Target, an HU family DNA-binding protein from Prevotellaceae: MITKADIVDDIFIMQENGQKGSLTKKEIASVVDGMLQAIRHQVAIGNAVQFREYFTISPVLKKAKTAYDFKNGTTITMPRRPGVKIKASKGFEDYIKHIYESDI

Starting design, an 87-residue minibinder: GPSRPLTPEDEAVLEGMTAFSMEYVELMDELDDQDEPSDELRAAIETLLRTGEDKYPKLDRIARDIPEFRPQRDHARAMIDELRRRQ

A model of the two together, with the target as the first chain:
């Protein structure tokens, strides 16, 4: 499983080919954390966040559900509640397919 | 009316089964969103199934003593059976 720390390390390695203005791992981690926090905040306040060619992260309102009240033998309503949906873009899926087909 | 009054222990069992039902509904919603359950979701199924199996004999005893609770027992059985099928 690839973690956030692994992604930070990969970004650090990728920049070594262009050394002017290189960031430290700590600086890269700070930017990555800031991006994740900004995305979470935008979704929390009701905005979809789109990264063209990658994915879209959207707030959703999960519909109300009915559970069973065993004491009274009746139903109880679990109200609509906030959730999140992540959907891959076509460009993301096409890239994955291309890599899979190239590695066969 | 019930054949005997509910004890505090009976009321705790019924409250626990209601909480079980709420967790069951959330778990089934997550399962319907996935083509194949994650390891975390599989562990959640197993944990909830164990909870239901631990509580069911106590609920069954209530339903035997107080027939008005037999529909509750049957409902709990159906949820537990579905969890076993999804396991």
């Amino acid at each position: 499983m690839i973690t956030k720390a692994d992604i930070v390390d990969d970004i650090f390695i990728m920049q070594e080919n262009g050394q002017k203005g290189s960031l430290t791992k700590k600086e890269i981690a700070s930017v990555v954390d800031g991006m994740l926090q900004a995305i979470r905040h935008q979704v929390a306040i009701g905005n979809a966040v789109q990264f063209r060619e990658y994915f879209t992260i959207s707030p959703v309102l999960k519909k109300a559900k009915t559970a069973y009240d065993f004491k009274n033998g009746t139903t109880i309503t679990m109200p609509r509640r906030p959730g999140v949906k992540i959907k891959a873009s076509k460009g993301f899926e096409d890239y994955i397919k291309h890599i899979y087909e190239s590695d066969i | 009316g019930p054949s005997r009054p509910l004890t505090p222990e009976d009321e705790a069992v019924l409250e626990g089964m209601t909480a079980f039902s709420m967790e069951y509904v959330e778990l089934m919603d997550e399962l319907d969103d996935q083509d194949e359950p994650s390891d975390e979701l599989r562990a959640a199924i197993e944990t909830l199934l164990r909870t239901g199996e631990d509580k069911y004999p106590k609920l069954d005893r209530i339903a035997r003593d107080i027939p008005e609770f037999r529909p509750q027992r049957d409902h709990a059985r159906a949820m537990i059976d579905e969890l076993r099928r999804r396991q």

The site was a lysine-rich region of strands and loops. Target F70 lay among binder L14, M17, L59, Q72, H75, A76 and M79, drawn from all three helices, while binder T18, S21 and Q72 hydrogen-bonded to the nearby target backbone. Helix 1 continued over target A67, I76 and M78, and its acidic residues paired with target K65, K71 and R81. All structures and effects on binding were computational predictions, plausible but unmeasured. Below, residues belong to the binder unless marked as the target's.

With T18→L, E26→A and Q72→A, the first design underperformed the starting sequence in silico. It could not be placed reliably on the target. The replacements removed side chains that had hydrogen-bonded to the backbone of target F70 (T18, Q72) or paired with target R81 (E26), and any of these losses may have contributed.

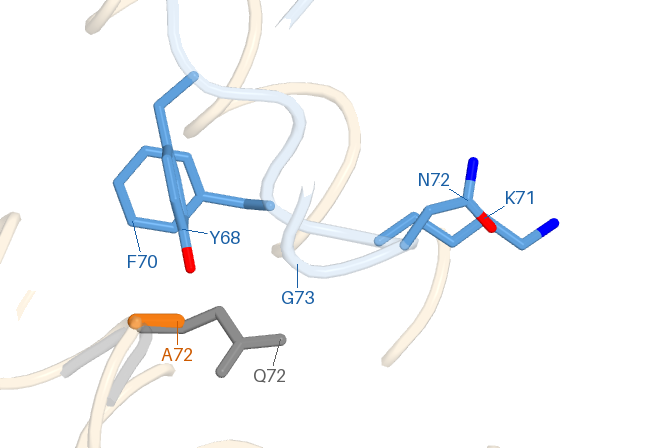
Q72→A beside target Y68, F70 and G73, with the variant laid onto the earlier pose (old side chain gray, new one orange, target residues blue). Dashes in these pictures mark polar contacts in a single prediction; only those that persist from model to model count as bonds in the text.

Introducing M22→F and D33→I gave a design that outperformed the start in silico and became the running best. F22 kept methionine's contacts with target I76 and M78 and also reached target A67. Whereas D33 had lacked a stable partner, I33 lay against target V60, K62 and K85. Salt bridges also formed from E26 to target K62 and from D32 to target K65. Both replacements plausibly buried more nonpolar surface, including the hydrocarbon stems of the lysines.

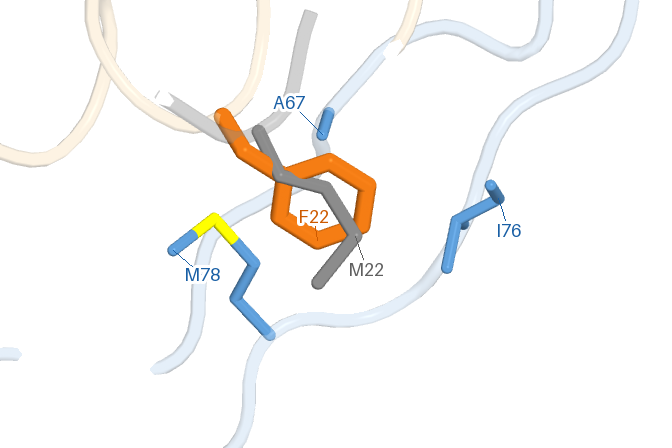
M22→F with target A67, I76 and M78.

The combination of M17→L, F22→A and V25→A underperformed the running best in silico. L17 still met target F70, but A22 only grazed target A67 and M78, and A25 retained target M78 while losing target K65 and A67. The alanines were probably too short to fill the space between helix and strands.

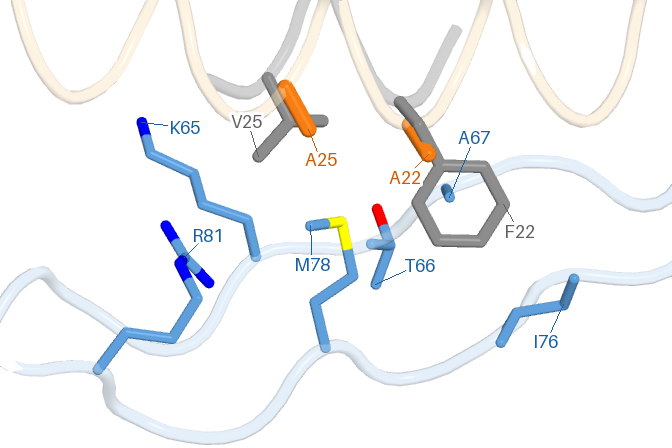
V25→A and F22→A with target K65, A67, I76 and M78.

A design carrying F22→M, E26→P and I33→D also underperformed in silico. M22 made only glancing contacts, and P26 lost the salt bridges to target K62 and R81. D33 paired with target K62 but gave up isoleucine's packing. Proline may additionally have disturbed helix 1, since it lacks a backbone amide hydrogen.

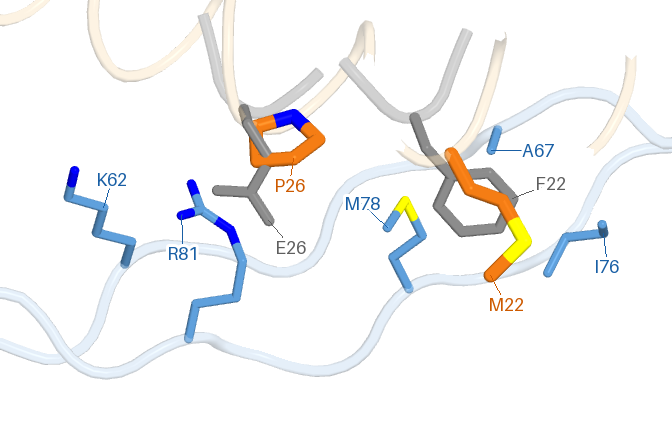
F22→M and E26→P with target K62, A67, I76, M78 and R81.

Together, M17→L and K55→L outperformed the running best in silico, and both were carried forward. L17 contacted target F70 as methionine had, position 55 in helix 2 had no lasting target contact before or after, and S21 gained contact with target A67. These small differences did not clearly explain the improvement.

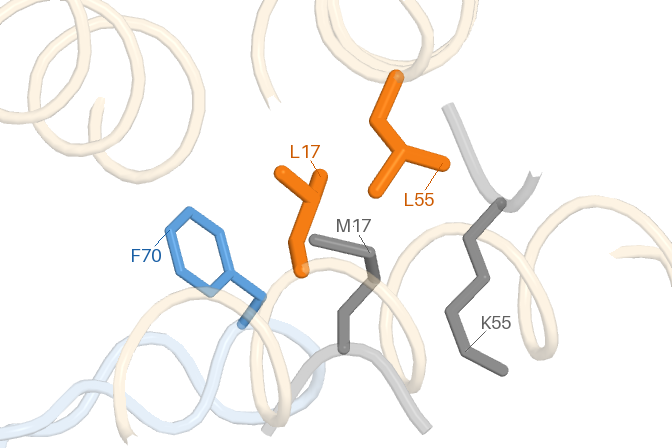
M17→L and K55→L with target F70.

After D32→S, D35→A and Q72→Y, the design underperformed by a wide margin in silico, and its placement was uncertain. In the running best, D32 had paired with target K65, D35 with target K85 and K87, and Q72 had hydrogen-bonded to the backbone of target F70. Lost charge complementarity and crowding by tyrosine were both possible causes.

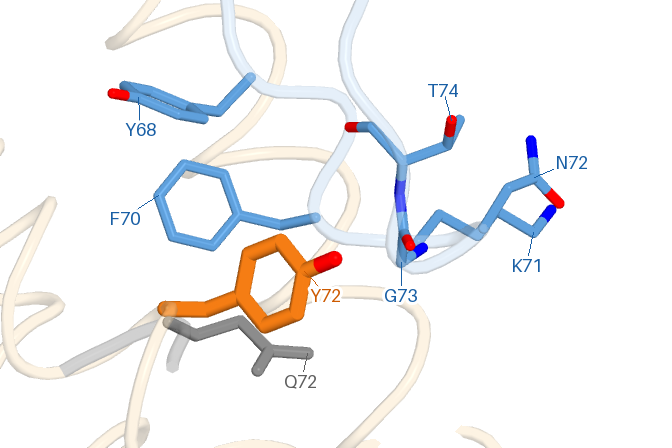
Q72→Y with target Y68, F70 and G73.

The replacements L14→W, S21→M and H75→Y greatly underperformed in silico. No dependable arrangement of the complex emerged. L14 had rested against target F70 and K71, H75 against target Y68, and S21 had hydrogen-bonded to that tyrosine's backbone. Every new side chain was larger, suggesting overcrowding, and methionine lacked serine's hydroxyl.

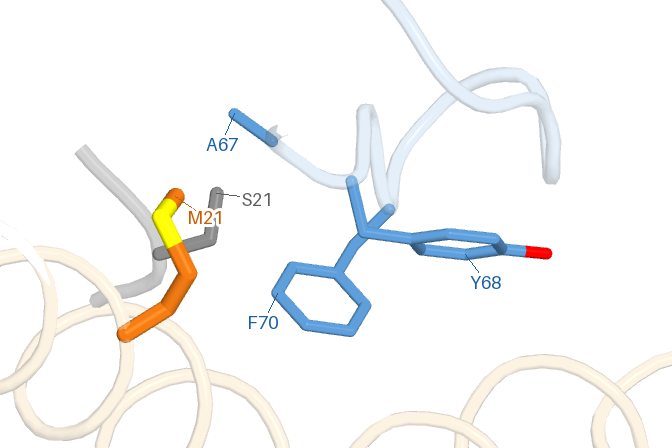
S21→M with target A67, Y68 and F70.

Pairing I33→V with Q72→V produced a design that underperformed in silico. V33 held target V60 and K62 but no longer reached target K85. V72 still touched target F70, but without the backbone hydrogen bond or the contacts with target Y68 and G73. Valine appeared to offer too little reach at one or both positions.

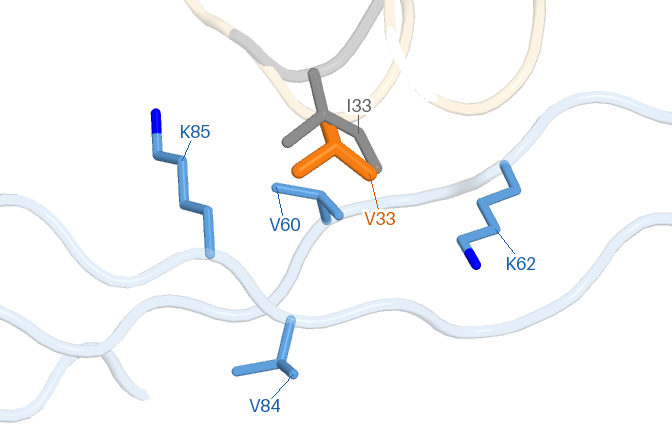
I33→V with target V60, K62 and K85.

With L14→K, T18→I and I33→L, the design underperformed severely in silico. Its binding mode was unresolved, so only the old contacts offered clues. Lysine put a charge where L14 had covered target F70, isoleucine removed the hydrogen-bonding hydroxyl of T18, and leucine altered the shape facing target V60.

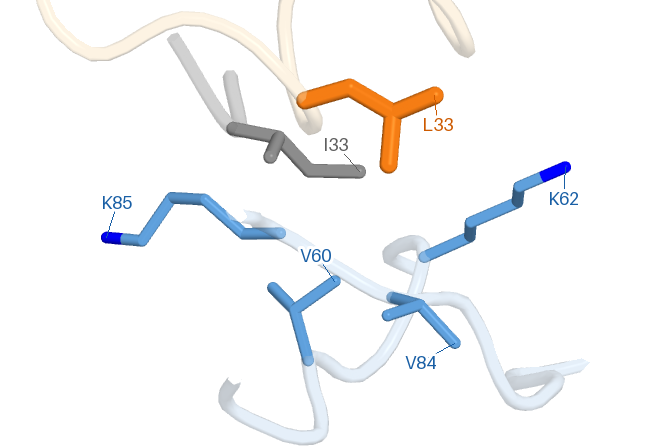
I33→L with target V60, K62 and K85.

D29→N and A76→L jointly underperformed the running best in silico. N29 stayed against target K65 but lost the salt bridges to target K65 and R81, along with contact with target K62. L76 met target F70, as alanine had. The missing charge was a plausible cause, although the added bulk at 76 could not be excluded.

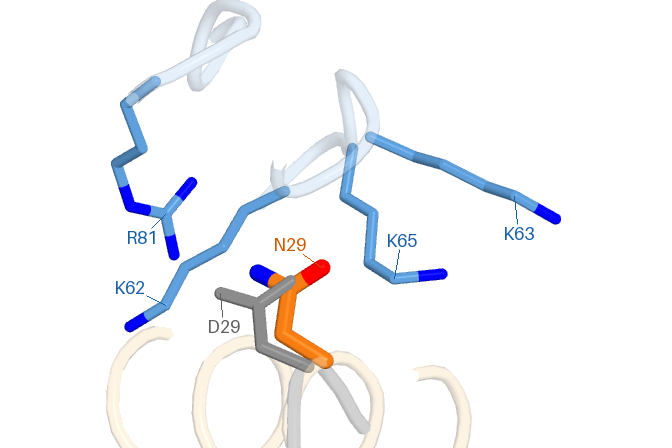
D29→N with target K62, K65 and R81.

A design combining F22→M, I33→D and T47→D strongly underperformed in silico. M22 kept target I76 but lost target A67 and M78, and D33 had no stable partner. Position 47 was outside the interface in both forms. The result was consistent with a need for nonpolar packing at 22, 33 or both.

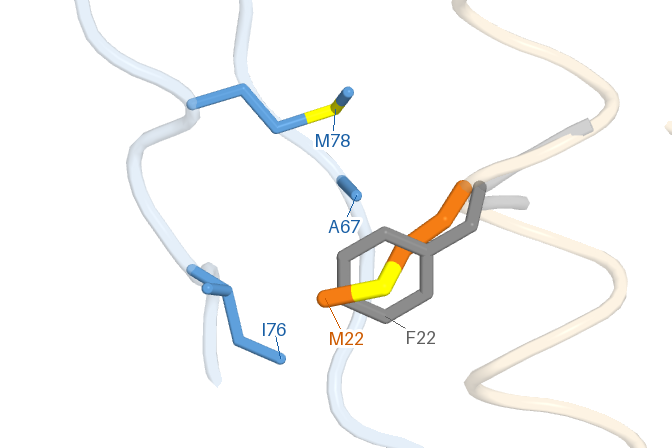
F22→M with target A67, I76 and M78.

When T18→G accompanied I33→D, the design again underperformed heavily in silico. G18 lost the hydrogen bond to the backbone of target F70, and D33 merely brushed target V60. Between them, S21 no longer rested on target A67 and Y68, nor F22 on target I76. Helix 1 may have loosened, helped by glycine's flexibility.

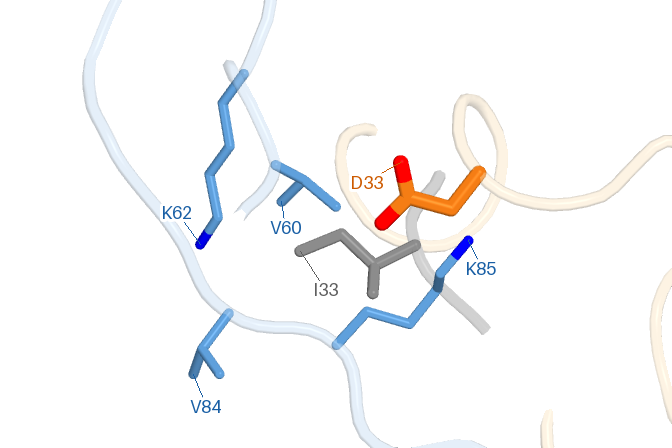
I33→D with target V60, K62 and K85.

The set L14→M, D29→Q and D35→W underperformed in silico. M14 preserved leucine's contacts. Q29 exchanged salt bridges for hydrogen bonds to target R81 and the backbone of target K63, while W35 only skimmed target K85. The pairing of D32 with target K65 also disappeared. New salt bridges from E26 and E30 apparently did not compensate.

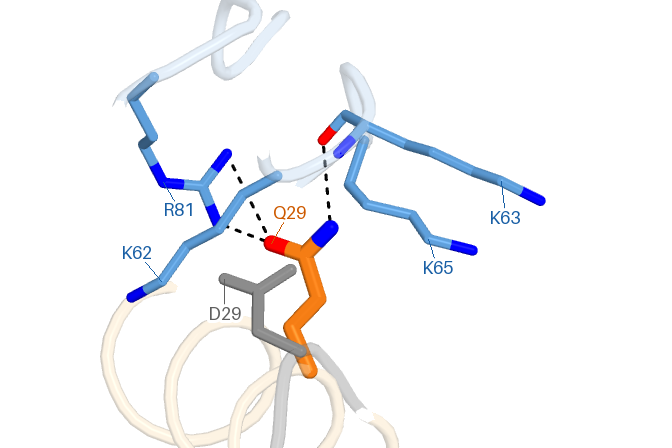
D29→Q with target K63, K65 and R81.

With S38→D, Y56→F and P57→T, the design outperformed the running best in silico and took its place. None of these positions, in a loop and helix 2, engaged the target consistently before or after, although the backbone of I33 gained a hydrogen bond to target K85. The benefit may have been indirect, through the binder's fold or its greater negative charge.

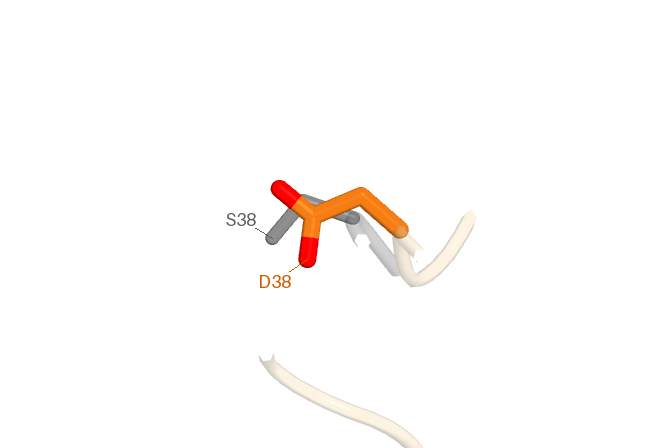
S38→D, with no target residue near enough to draw.

Adding I33→W and D35→Y gave a design that underperformed in silico. W33 retained target V60 and K85 but lost target K62 and the backbone hydrogen bond. Y35 had no lasting contact in place of the salt bridges to target K85 and K87. Aromatic bulk seemed a poor substitute for matched shape and charge.

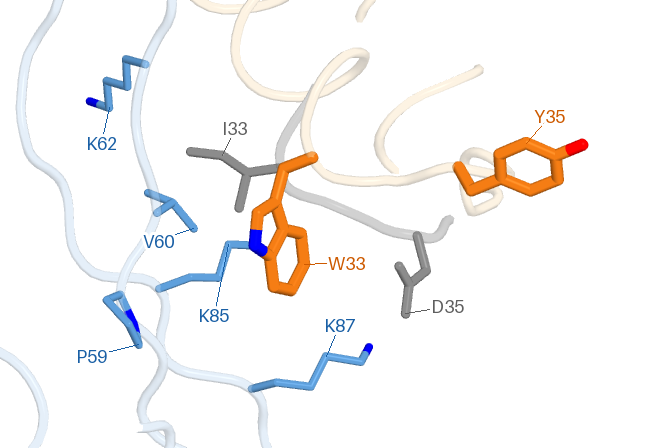
I33→W and D35→Y with target V60, K62, K85 and K87.

E11→Y, P71→F and A76→V together underperformed by a large margin in silico. Y11 lost the salt bridge to target K71, and F71 lost proline's faint contact with target Y68. V76 remained against target F70, though valine suits helices less well than alanine. Contacts of L14 with target K71 and F22 with target M78 also lapsed, suggesting a wider shift.

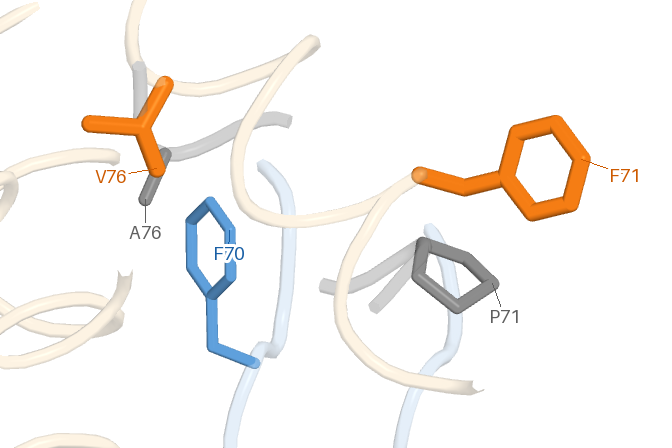
A76→V and P71→F with target F70.

The design bearing D29→E, D32→E and D35→Y greatly underperformed in silico. E29 still paired with target R81, but neither glutamate formed a salt bridge with target K65, and Y35 again found no stable partner. Side-chain length may therefore have mattered at 29 and 32, although the charge lost at 35 confounded that reading.

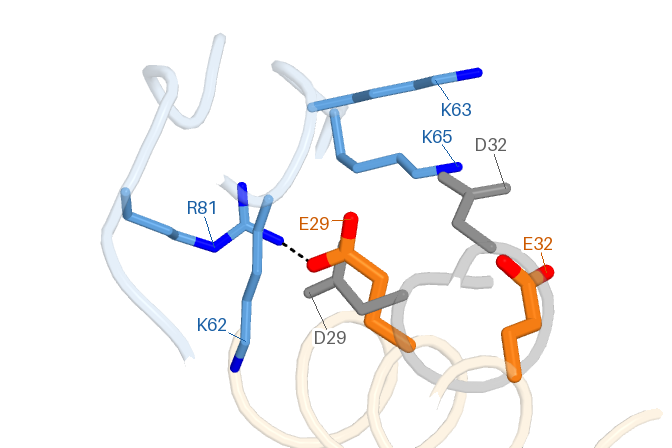
D29→E and D32→E with target K62, K65 and R81.

Combined, D32→Y and I33→D underperformed sharply in silico. Neither new residue held onto the target, so the salt bridge to target K65 and the packing against target V60, K62 and K85 were lost. Exchanging the acidic and hydrophobic characters of these neighbors probably mismatched them with their partners.

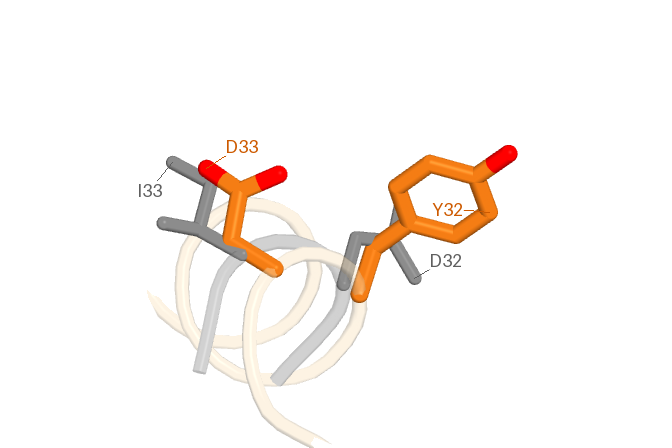
I33→D and D32→Y, with the old binder laid onto the new pose and no target residue near enough to draw.

The overall best design carried M17→L, M22→F, D33→I, S38→D, K55→L, Y56→F and P57→T. It far outperformed the start in silico, and its interface was predicted with moderate confidence.

Final design: GPSRPLTPEDEAVLEGLTAFSFEYVELMDELDIQDEPDDELRAAIETLLRTGEDLFTKLDRIARDIPEFRPQRDHARAMIDELRRRQ

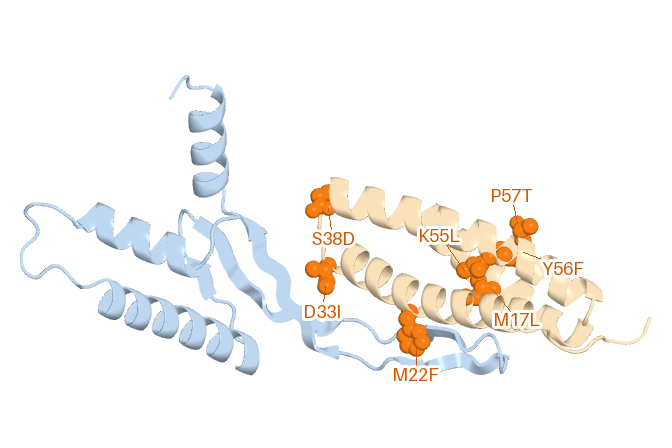
The final complex, with the target pale blue, the binder pale orange and side chains differing from the start as orange spheres.

The predictions favored a binder that enclosed target F70 with nonpolar side chains (L14, L17, L59, A76, M79) and hydrogen-bonded to the adjacent backbone through T18, S21 and Q72. Along helix 1, they favored an aromatic F22 and an aliphatic V25 over the patch around target A67 and M78, and isoleucine at 33 against target V60, K62 and K85. Acidic residues completed the interface: E11 for target K71, and aspartates at 29, 32 and 35 for target K65, R81, K85 and K87.

Because replacements were made in groups, individual preferences remained inferences. On that basis, the predictions argued against shrinking 22 and 25, placing aspartate at 33, neutralizing or lengthening the interface aspartates, putting proline or glycine within helix 1, and adding bulk or removing hydrogen-bonding groups around target Y68 and F70.